# A minibinder for an archaeal acetyltransferase

Our target is a GCN5-related N-acetyltransferase from Archaea, possibly just one domain of it.

Here is its sequence: MTLLKAERKDAAEISAMSCRMMHETYDGLLPGGAEETEYYCGRFATREAYEAMFDDHYVFWYIRDGDETVGFCAARVEGTMFQINKM

And here is our 72-residue starting binder: GTLTVTFKNGSVVELEILEFDDEAGGAKFPFPPEALDRLLREAGMTEEEILKELAEAVIERYIERRRERRRQ

Co-folded model of the target and the binder:
Amino acid sequence: MTLLKAERKDAAEISAMSCRMMHETYDGLLPGGAEETEYYCGRFATREAYEAMFDDHYVFWYIRDGDETVGFCAARVEGTMFQINKM
Amino acid sequence: GTLTVTFKNGSVVELEILEFDDEAGGAKFPFPPEALDRLLREAGMTEEEILKELAEAVIERYIERRRERRRQ
């Protein structure tokens, strides 16, 4: 497993990846199925939402397994605290 | 729980994880100021490099914990 740095210009690709993973996880769990998942993607996993995180001092990396990108993560420093999110 | 990270300069830091979220895949922890200073000044690491190594350690721990839970 390796991490490949993402840049602010990658926010659209990150959004697309995030929405794909949300569909894979939630389409079978939510009462409204894929349509409900898409509602949440369009509110919380948009290009603009990820651009805002880049602007809020988050650093993003793609998670690589060999030549395959299997996800992404983001981290930032908040005072003396480190926060890391995996998707 | 604790996370032990060995940085590229050989420094070993033990971190107390304050929050660990298996579902969201997140972790939050304080970093000892003296250890951070050594990494920045003595090892010559940038903040981004330190964050990257911390992220690698957290993700490896999530993968390991997930494997253990599926076996149980």
């Amino acid at each position: 497993m390796t991490l490949l740095k993402a840049e602010r210009k990658d926010a659209a690709e990150i959004s697309a990846m995030s929405c794909r993973m949300m569909h894979e996880t939630y389409d079978g769990l939510l009462p409204g199925g894929a349509e409900e998942t898409e509602y949440y993607c369009g509110r919380f996993a948009t290009r603009e939402a990820y651009e805002a995180m880049f602007d809020d001092h988050y650093v993003f990396w793609y998670i690589r397994d060999g030549d395959e990108t299997v996800g992404f993560c983001a981290a930032r420093v908040e005072g003396t605290m480190f926060q890391i999110n995996k998707m | 729980g604790t996370l032990t990270v060995t940085f590229k300069n050989g420094s070993v830091v033990e971190l107390e994880i304050l929050e660990f979220d298996d579902e969201a895949g997140g972790a939050k922890f304080p970093f000892p100021p003296e250890a951070l200073d050594r990494l920045l000044r003595e090892a010559g690491m940038t903040e981004e490099e330190i964050l990257k190594e911390l992220a690698e350690a957290v993700i490896e721990r999530y993968i390991e914990r997930r494997r253990e839970r599926r076996r149980q």

The site lies mostly on the target's strands. The binder's third strand pairs with the stretch from T80 to K86, while its second helix lies across L3, W61, V77, F82 and I84. Residues named by letter and number are always the target's; the binder's go by position.

None of these binders has been made or assayed, so every structure and outcome is computed. Each variant is built on, and compared with, the best design so far, our baseline.

## The second helix and the pairing strand

We begin with E to Q at position 48 and E to I at position 60. The first glutamate touches V59 and forms a salt bridge with K5; the second rests on M1. The model reports impaired binding. Only the V59 contact survives, and the missing charge pair may be part of the cost.

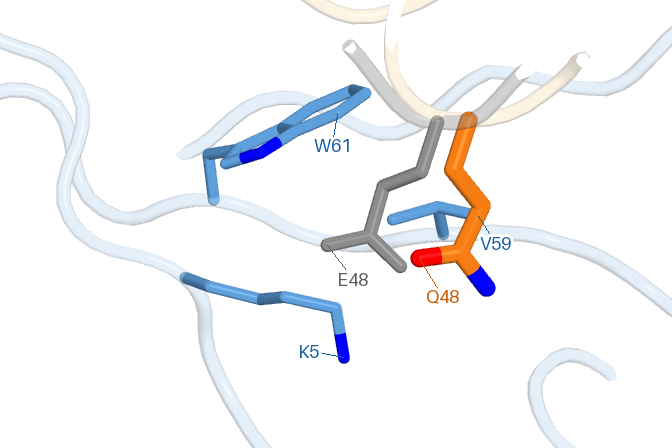
E to Q at position 48 near K5, V59 and W61, with the old side chain gray, the new one orange and the target's residues blue. The close-ups each come from a single predicted structure, whose polar contacts are dashed; the text follows the consensus of the predictions, so the two can differ.

Next come K to R at position 28, which touches M81, and F to V at position 29, which lies against F82 and I84. Swapping these in is predicted to give a stronger binder, and this becomes our baseline. Arginine adds a hydrogen bond to Q83, while valine gives up packing but keeps the backbone bond to F82. The new bond may help, though either replacement could be responsible.

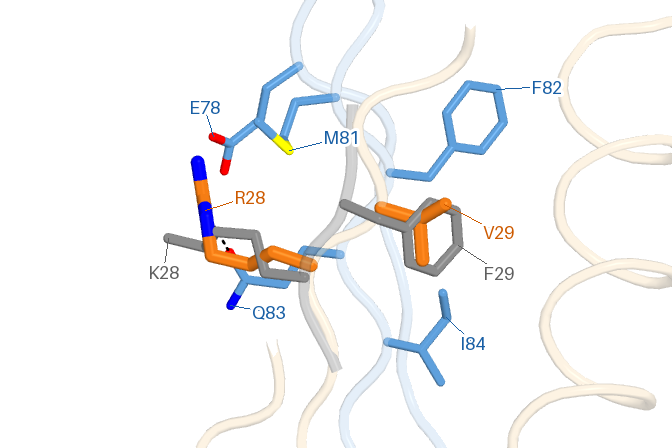
K to R at position 28 and F to V at position 29, with M81, F82, Q83 and I84.

Now take V to K at position 29, paired with F82, and K to M at position 52, which touches L3 and W61 and bonds to L3's backbone. The model suggests far lower affinity. It finds no reliable bound arrangement, so we can only suspect that a charge sits badly beside F82.

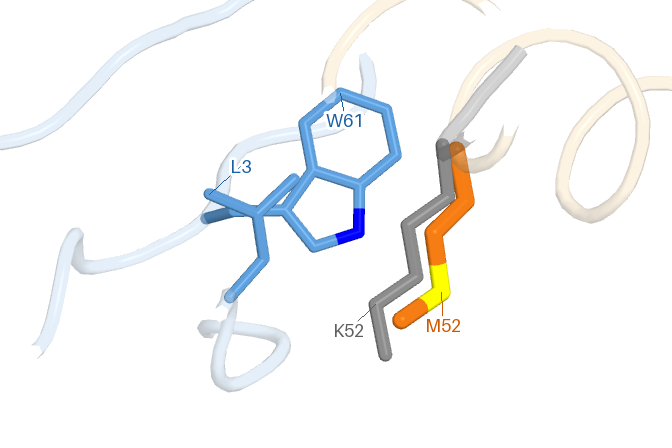
K to M at position 52, with L3 and W61.

Consider R to N at position 28, which reaches M81 and Q83, and E to W at position 60, on M1. The computed call: worse. Tryptophan still meets M1, but asparagine only grazes the strand, probably too short to bond with Q83. Position 52 also loses its bond to L3.

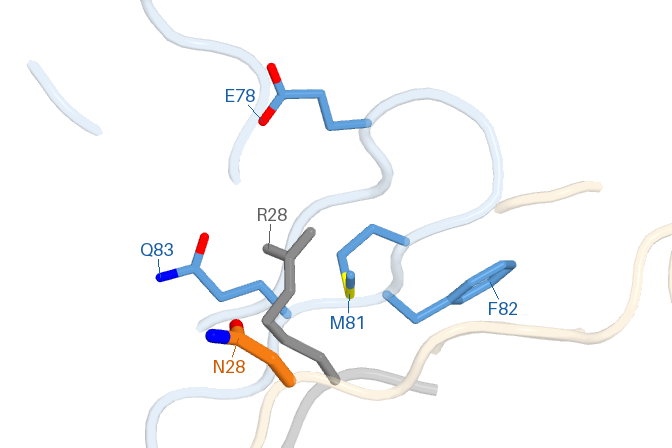
R to N at position 28, with M81, F82 and Q83.

What about G to Q at position 25, lightly touching I84 and K86, with K to I at position 52, on L3 and W61? The model reports greatly impaired binding. Glutamine makes a backbone bond to K86, but isoleucine keeps only W61. Losing either lysine's reach or glycine's flexibility could matter.

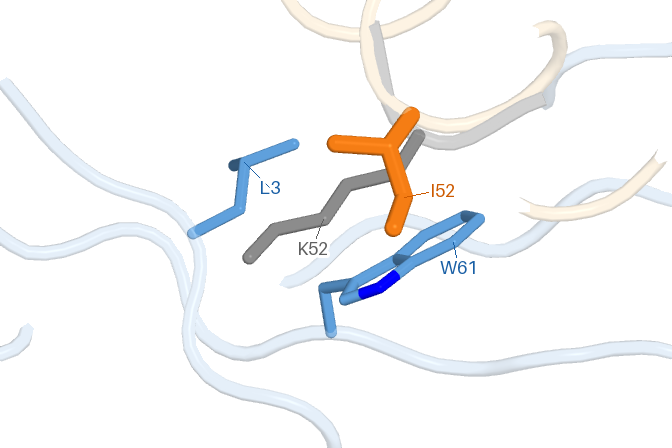
K to I at position 52, with L3 and W61.

## Around the target's edge strand

This variant has E to F at position 23, previously without a steady partner, and L to V at position 54, against F82 and I84. The swap yields a stronger predicted binder, and we carry both forward. Phenylalanine brushes Y26, valine keeps only F82, and positions 33 and 59 pick up T80 and L3. Perhaps a smaller side chain lets the helix settle differently.

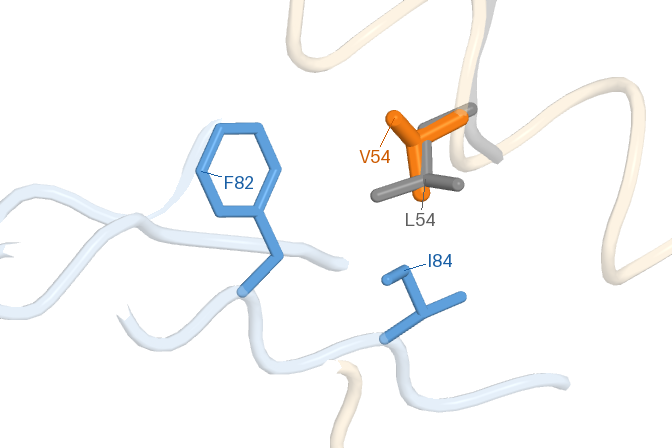
L to V at position 54, with F82 and I84.

Next, A to H at position 27, backbone-paired with I84, comes with K to F at position 52, on L3 and W61. Modelled affinity is lower than before. Both positions keep their partners, and position 59 trades L3 for K86, so the contacts offer little explanation.

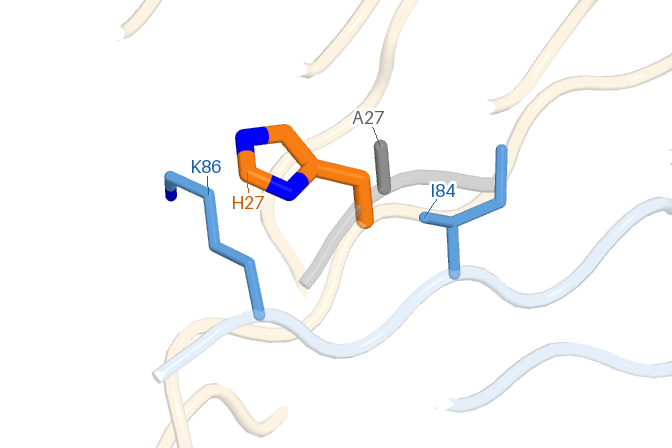
A to H at position 27, with I84 and K86.

Now we have F to W at position 20, resting on Q83, and G to A at position 25, grazing I84 and K86. The model's call: worse. Alanine touches K86 and bonds to its backbone, but tryptophan leaves Q83. The larger ring may not fit, or the strand may need glycine.

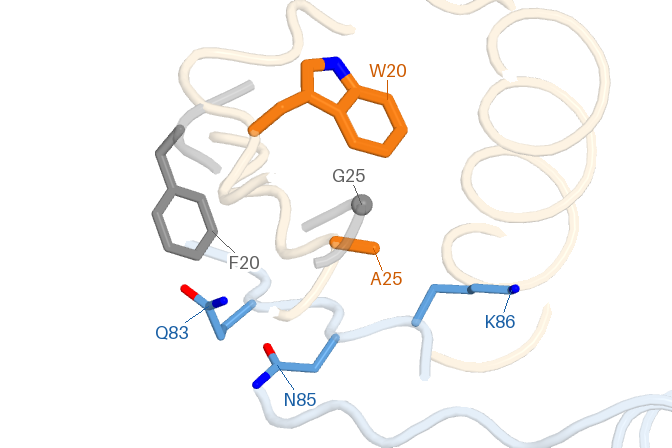
G to A at position 25 and F to W at position 20, with Q83, N85 and K86.

Then come G to R at position 26, in faint contact with I84 and N85, and P to K at position 30, on M81. The model reports improved binding, giving us a new baseline. Arginine lies against Q83 and lysine against T80, which position 33 releases. Glycine and proline are generally poor strand formers, so either replacement might steady the pairing.

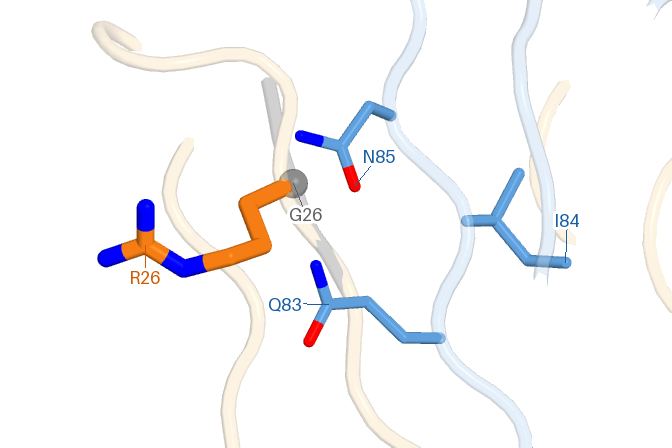
G to R at position 26, with Q83, I84 and N85.

Take T to N at position 6, which has no steady partner, and F to E at position 23, now resting on Y26. These are predicted to leave an equally good binder, so the baseline stays. Neither new residue holds a contact. The ring on Y26 therefore looks dispensable, hinting that valine at position 54 mattered more earlier.

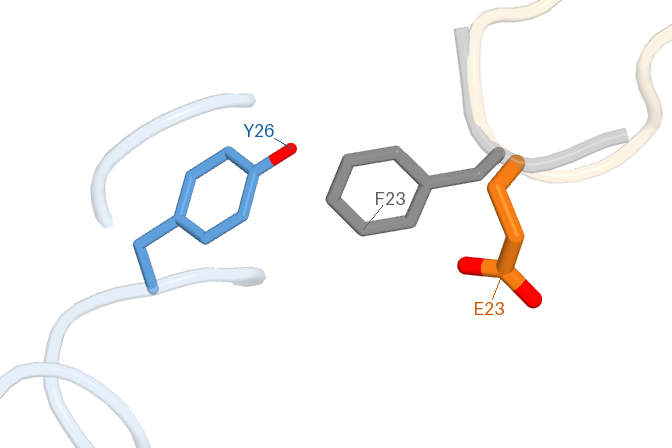
F to E at position 23, with Y26.

## The hydrophobic face of the sheet

Here we have E to K at position 48, the partner of K5, and L to P at position 51, nestled among V59, W61, A75, R76, V77 and F82. The model suggests much lower affinity and cannot place the binder with confidence. Proline probably disrupts the helix, and lysine may repel K5.

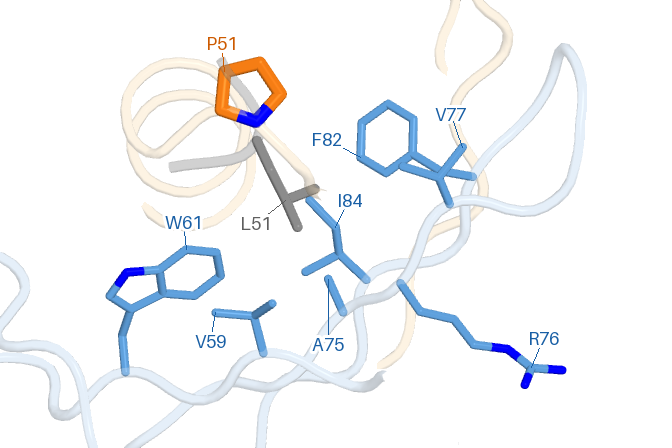
L to P at position 51, with V59, W61, V77 and F82.

Now try L to F at position 51, in that same pocket, with F to Y at position 31, which touches F82 and bonds to T80's backbone. The computed call: far worse. Tyrosine keeps the bond but shifts its packing to T80, while phenylalanine retains only W61, V77 and F82. Positions 36 and 47 lose contacts too, suggesting that extra bulk disturbs the fit.

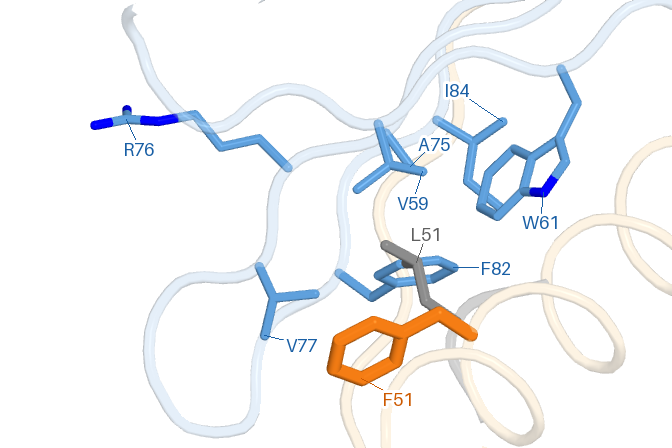
L to F at position 51, with V59, W61, V77 and F82.

## The pairing strand and its neighbors

Along the strand, we have R to N at position 26, on Q83, and V to F at position 29, paired with F82. The model reports impaired binding. Asparagine bonds to N85 and phenylalanine keeps the pairing, but position 28 loses M81, and positions 30 and 36 lose T80. The restored ring may be crowding its neighbors.

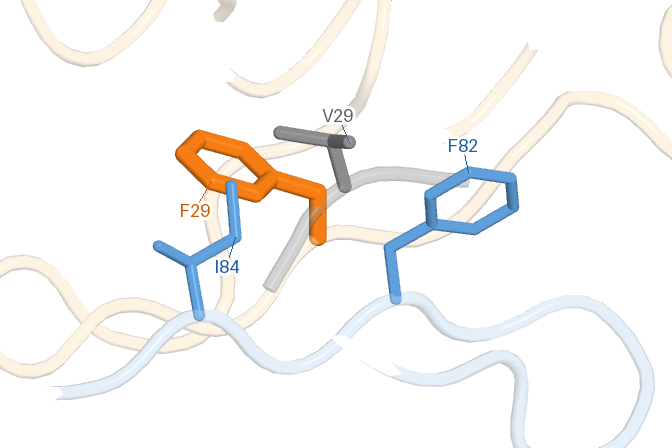
V to F at position 29, with F82 and I84.

Next are L to F at position 18, just brushing M81, and G to E at position 25, now backbone-bonded to K86. These are expected to leave a much weaker binder. Phenylalanine finds no steady partner, and glutamate loses the bond, merely grazing I84. Positions 26 and 30 also let go, as though the strand has shifted.

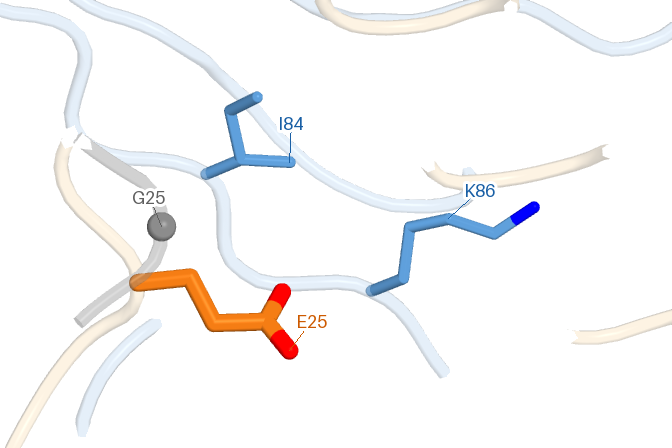
G to E at position 25, with I84 and K86.

Consider R to L at position 26, on Q83, with K to Y at position 52, on L3 and W61. The model suggests affinity falls. Those contacts persist, and tyrosine even bonds to L3's backbone, although position 56 loses L3. The contacts give no clear reason for this result.

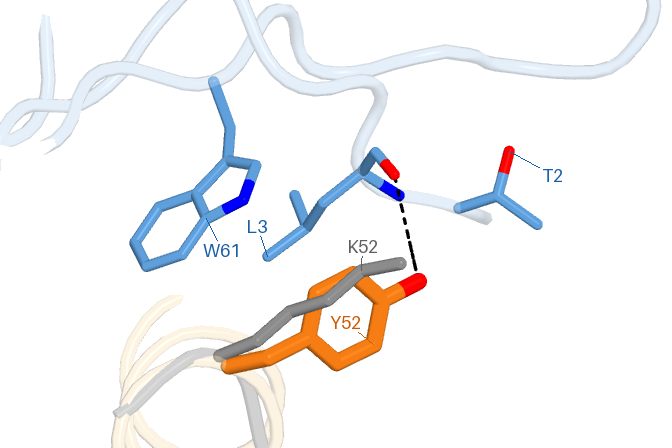
K to Y at position 52, with T2, L3 and W61.

Now take V to M at position 29, paired with F82, and L to Y at position 36, which touches T80 and F82 from the first helix. The predicted verdict: worse. Methionine adds packing against F82 and tyrosine moves to V77, but positions 26, 30 and 31 lose contacts. Again, space around F82 seems limited.

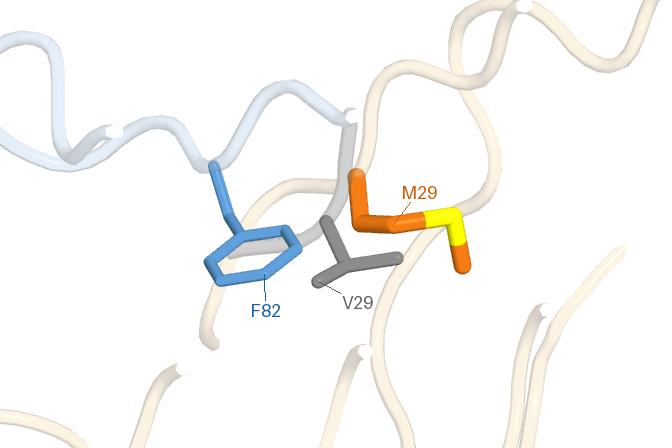
V to M at position 29, with F82.

Then we have G to L at position 25, paired with K86, and R to A at position 28, which touches M81 and bonds to Q83. The model reports sharply impaired binding. Leucine keeps the pairing and leans on K86, while alanine reaches only M81. The lost Q83 bond and the lost glycine are both plausible causes.

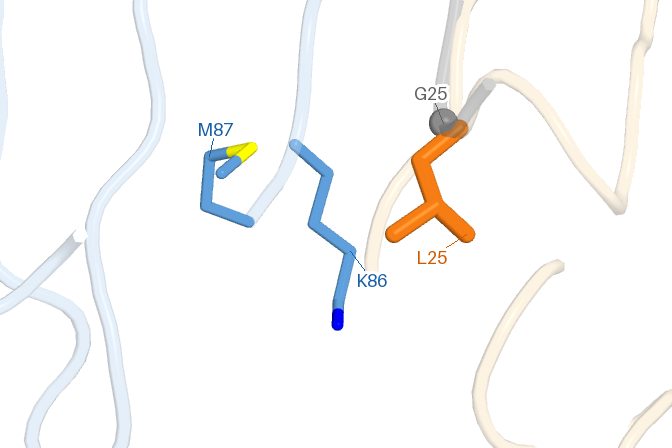
G to L at position 25, with K86 and M87.

What about R to W at position 28, again on M81 and Q83, with V to E at position 58, against I84? The swap is predicted to leave a far weaker binder. Tryptophan spreads over E78, M81 and Q83 without the hydrogen bond. Glutamate forms a salt bridge with K86, but both it and position 55 leave I84. The new contacts apparently cannot repay those losses.

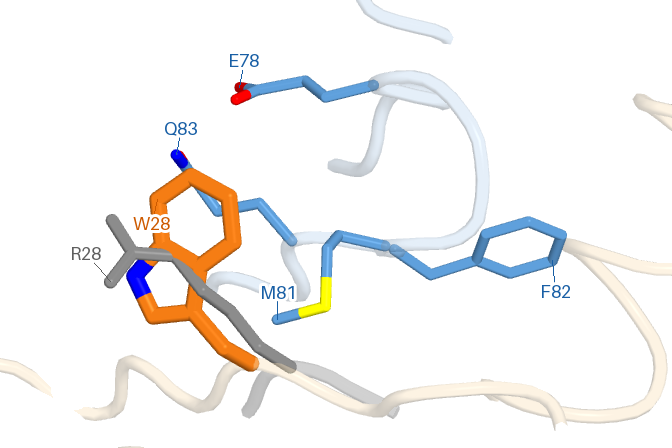
R to W at position 28, with E78, M81 and Q83.

Take R to W at position 26, on Q83, and I to F at position 50, which meets F82 from the second helix. Modelled affinity is far lower than before. Neither ring holds a contact, and positions 36 and 51 lose packing, plausibly through crowding.

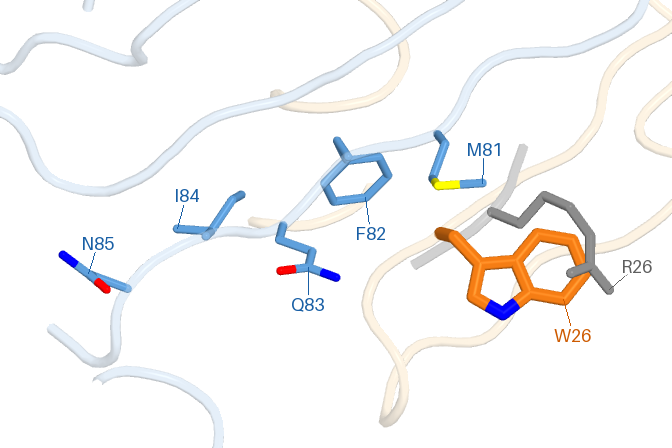
R to W at position 26, with F82, Q83 and N85.

## The whole interface

Our best design carries K to R at position 28, F to V at position 29, E to F at position 23, L to V at position 54, G to R at position 26 and P to K at position 30. It is predicted to bind far better than the start, with a confidently modelled interface.

Here is its sequence: GTLTVTFKNGSVVELEILEFDDFAGRARVKFPPEALDRLLREAGMTEEEILKEVAEAVIERYIERRRERRRQ

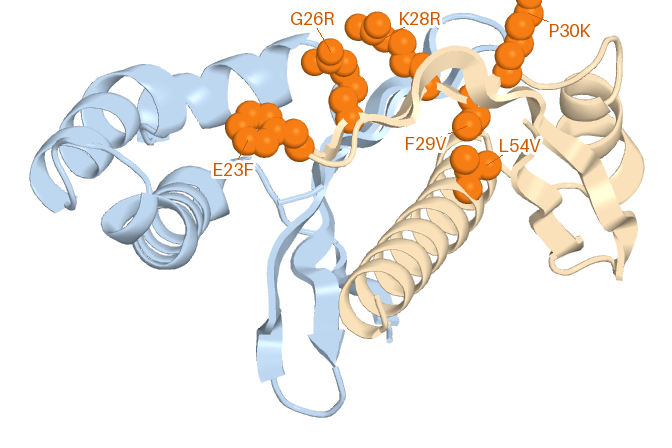
The final complex, with the target pale blue, the binder pale orange and side chains that differ from the start as orange spheres.

So what does this target want? Because replacements come in pairs, preferences at single positions remain inferences. The predictions favor a strand whose backbone pairs at positions 25, 27, 29 and 31 with K86, I84, F82 and T80. Along it, they prefer glycine at 25, alanine at 27, compact valine at 29 and phenylalanine at 31. Between these go long polar side chains: arginines at 26 and 28 reaching Q83, and lysine at 30.

On the helices, they favor aliphatic residues at 36, 50, 51, 54, 55, 58 and 59 to cover the hydrophobic face, with glutamate at 48 opposite K5 and lysine at 52 across L3 and W61. They argue against extra bulk around F82, charges at 29 or 58, proline within the second helix, and giving up either the glycine at 25 or the hydrogen bond to Q83.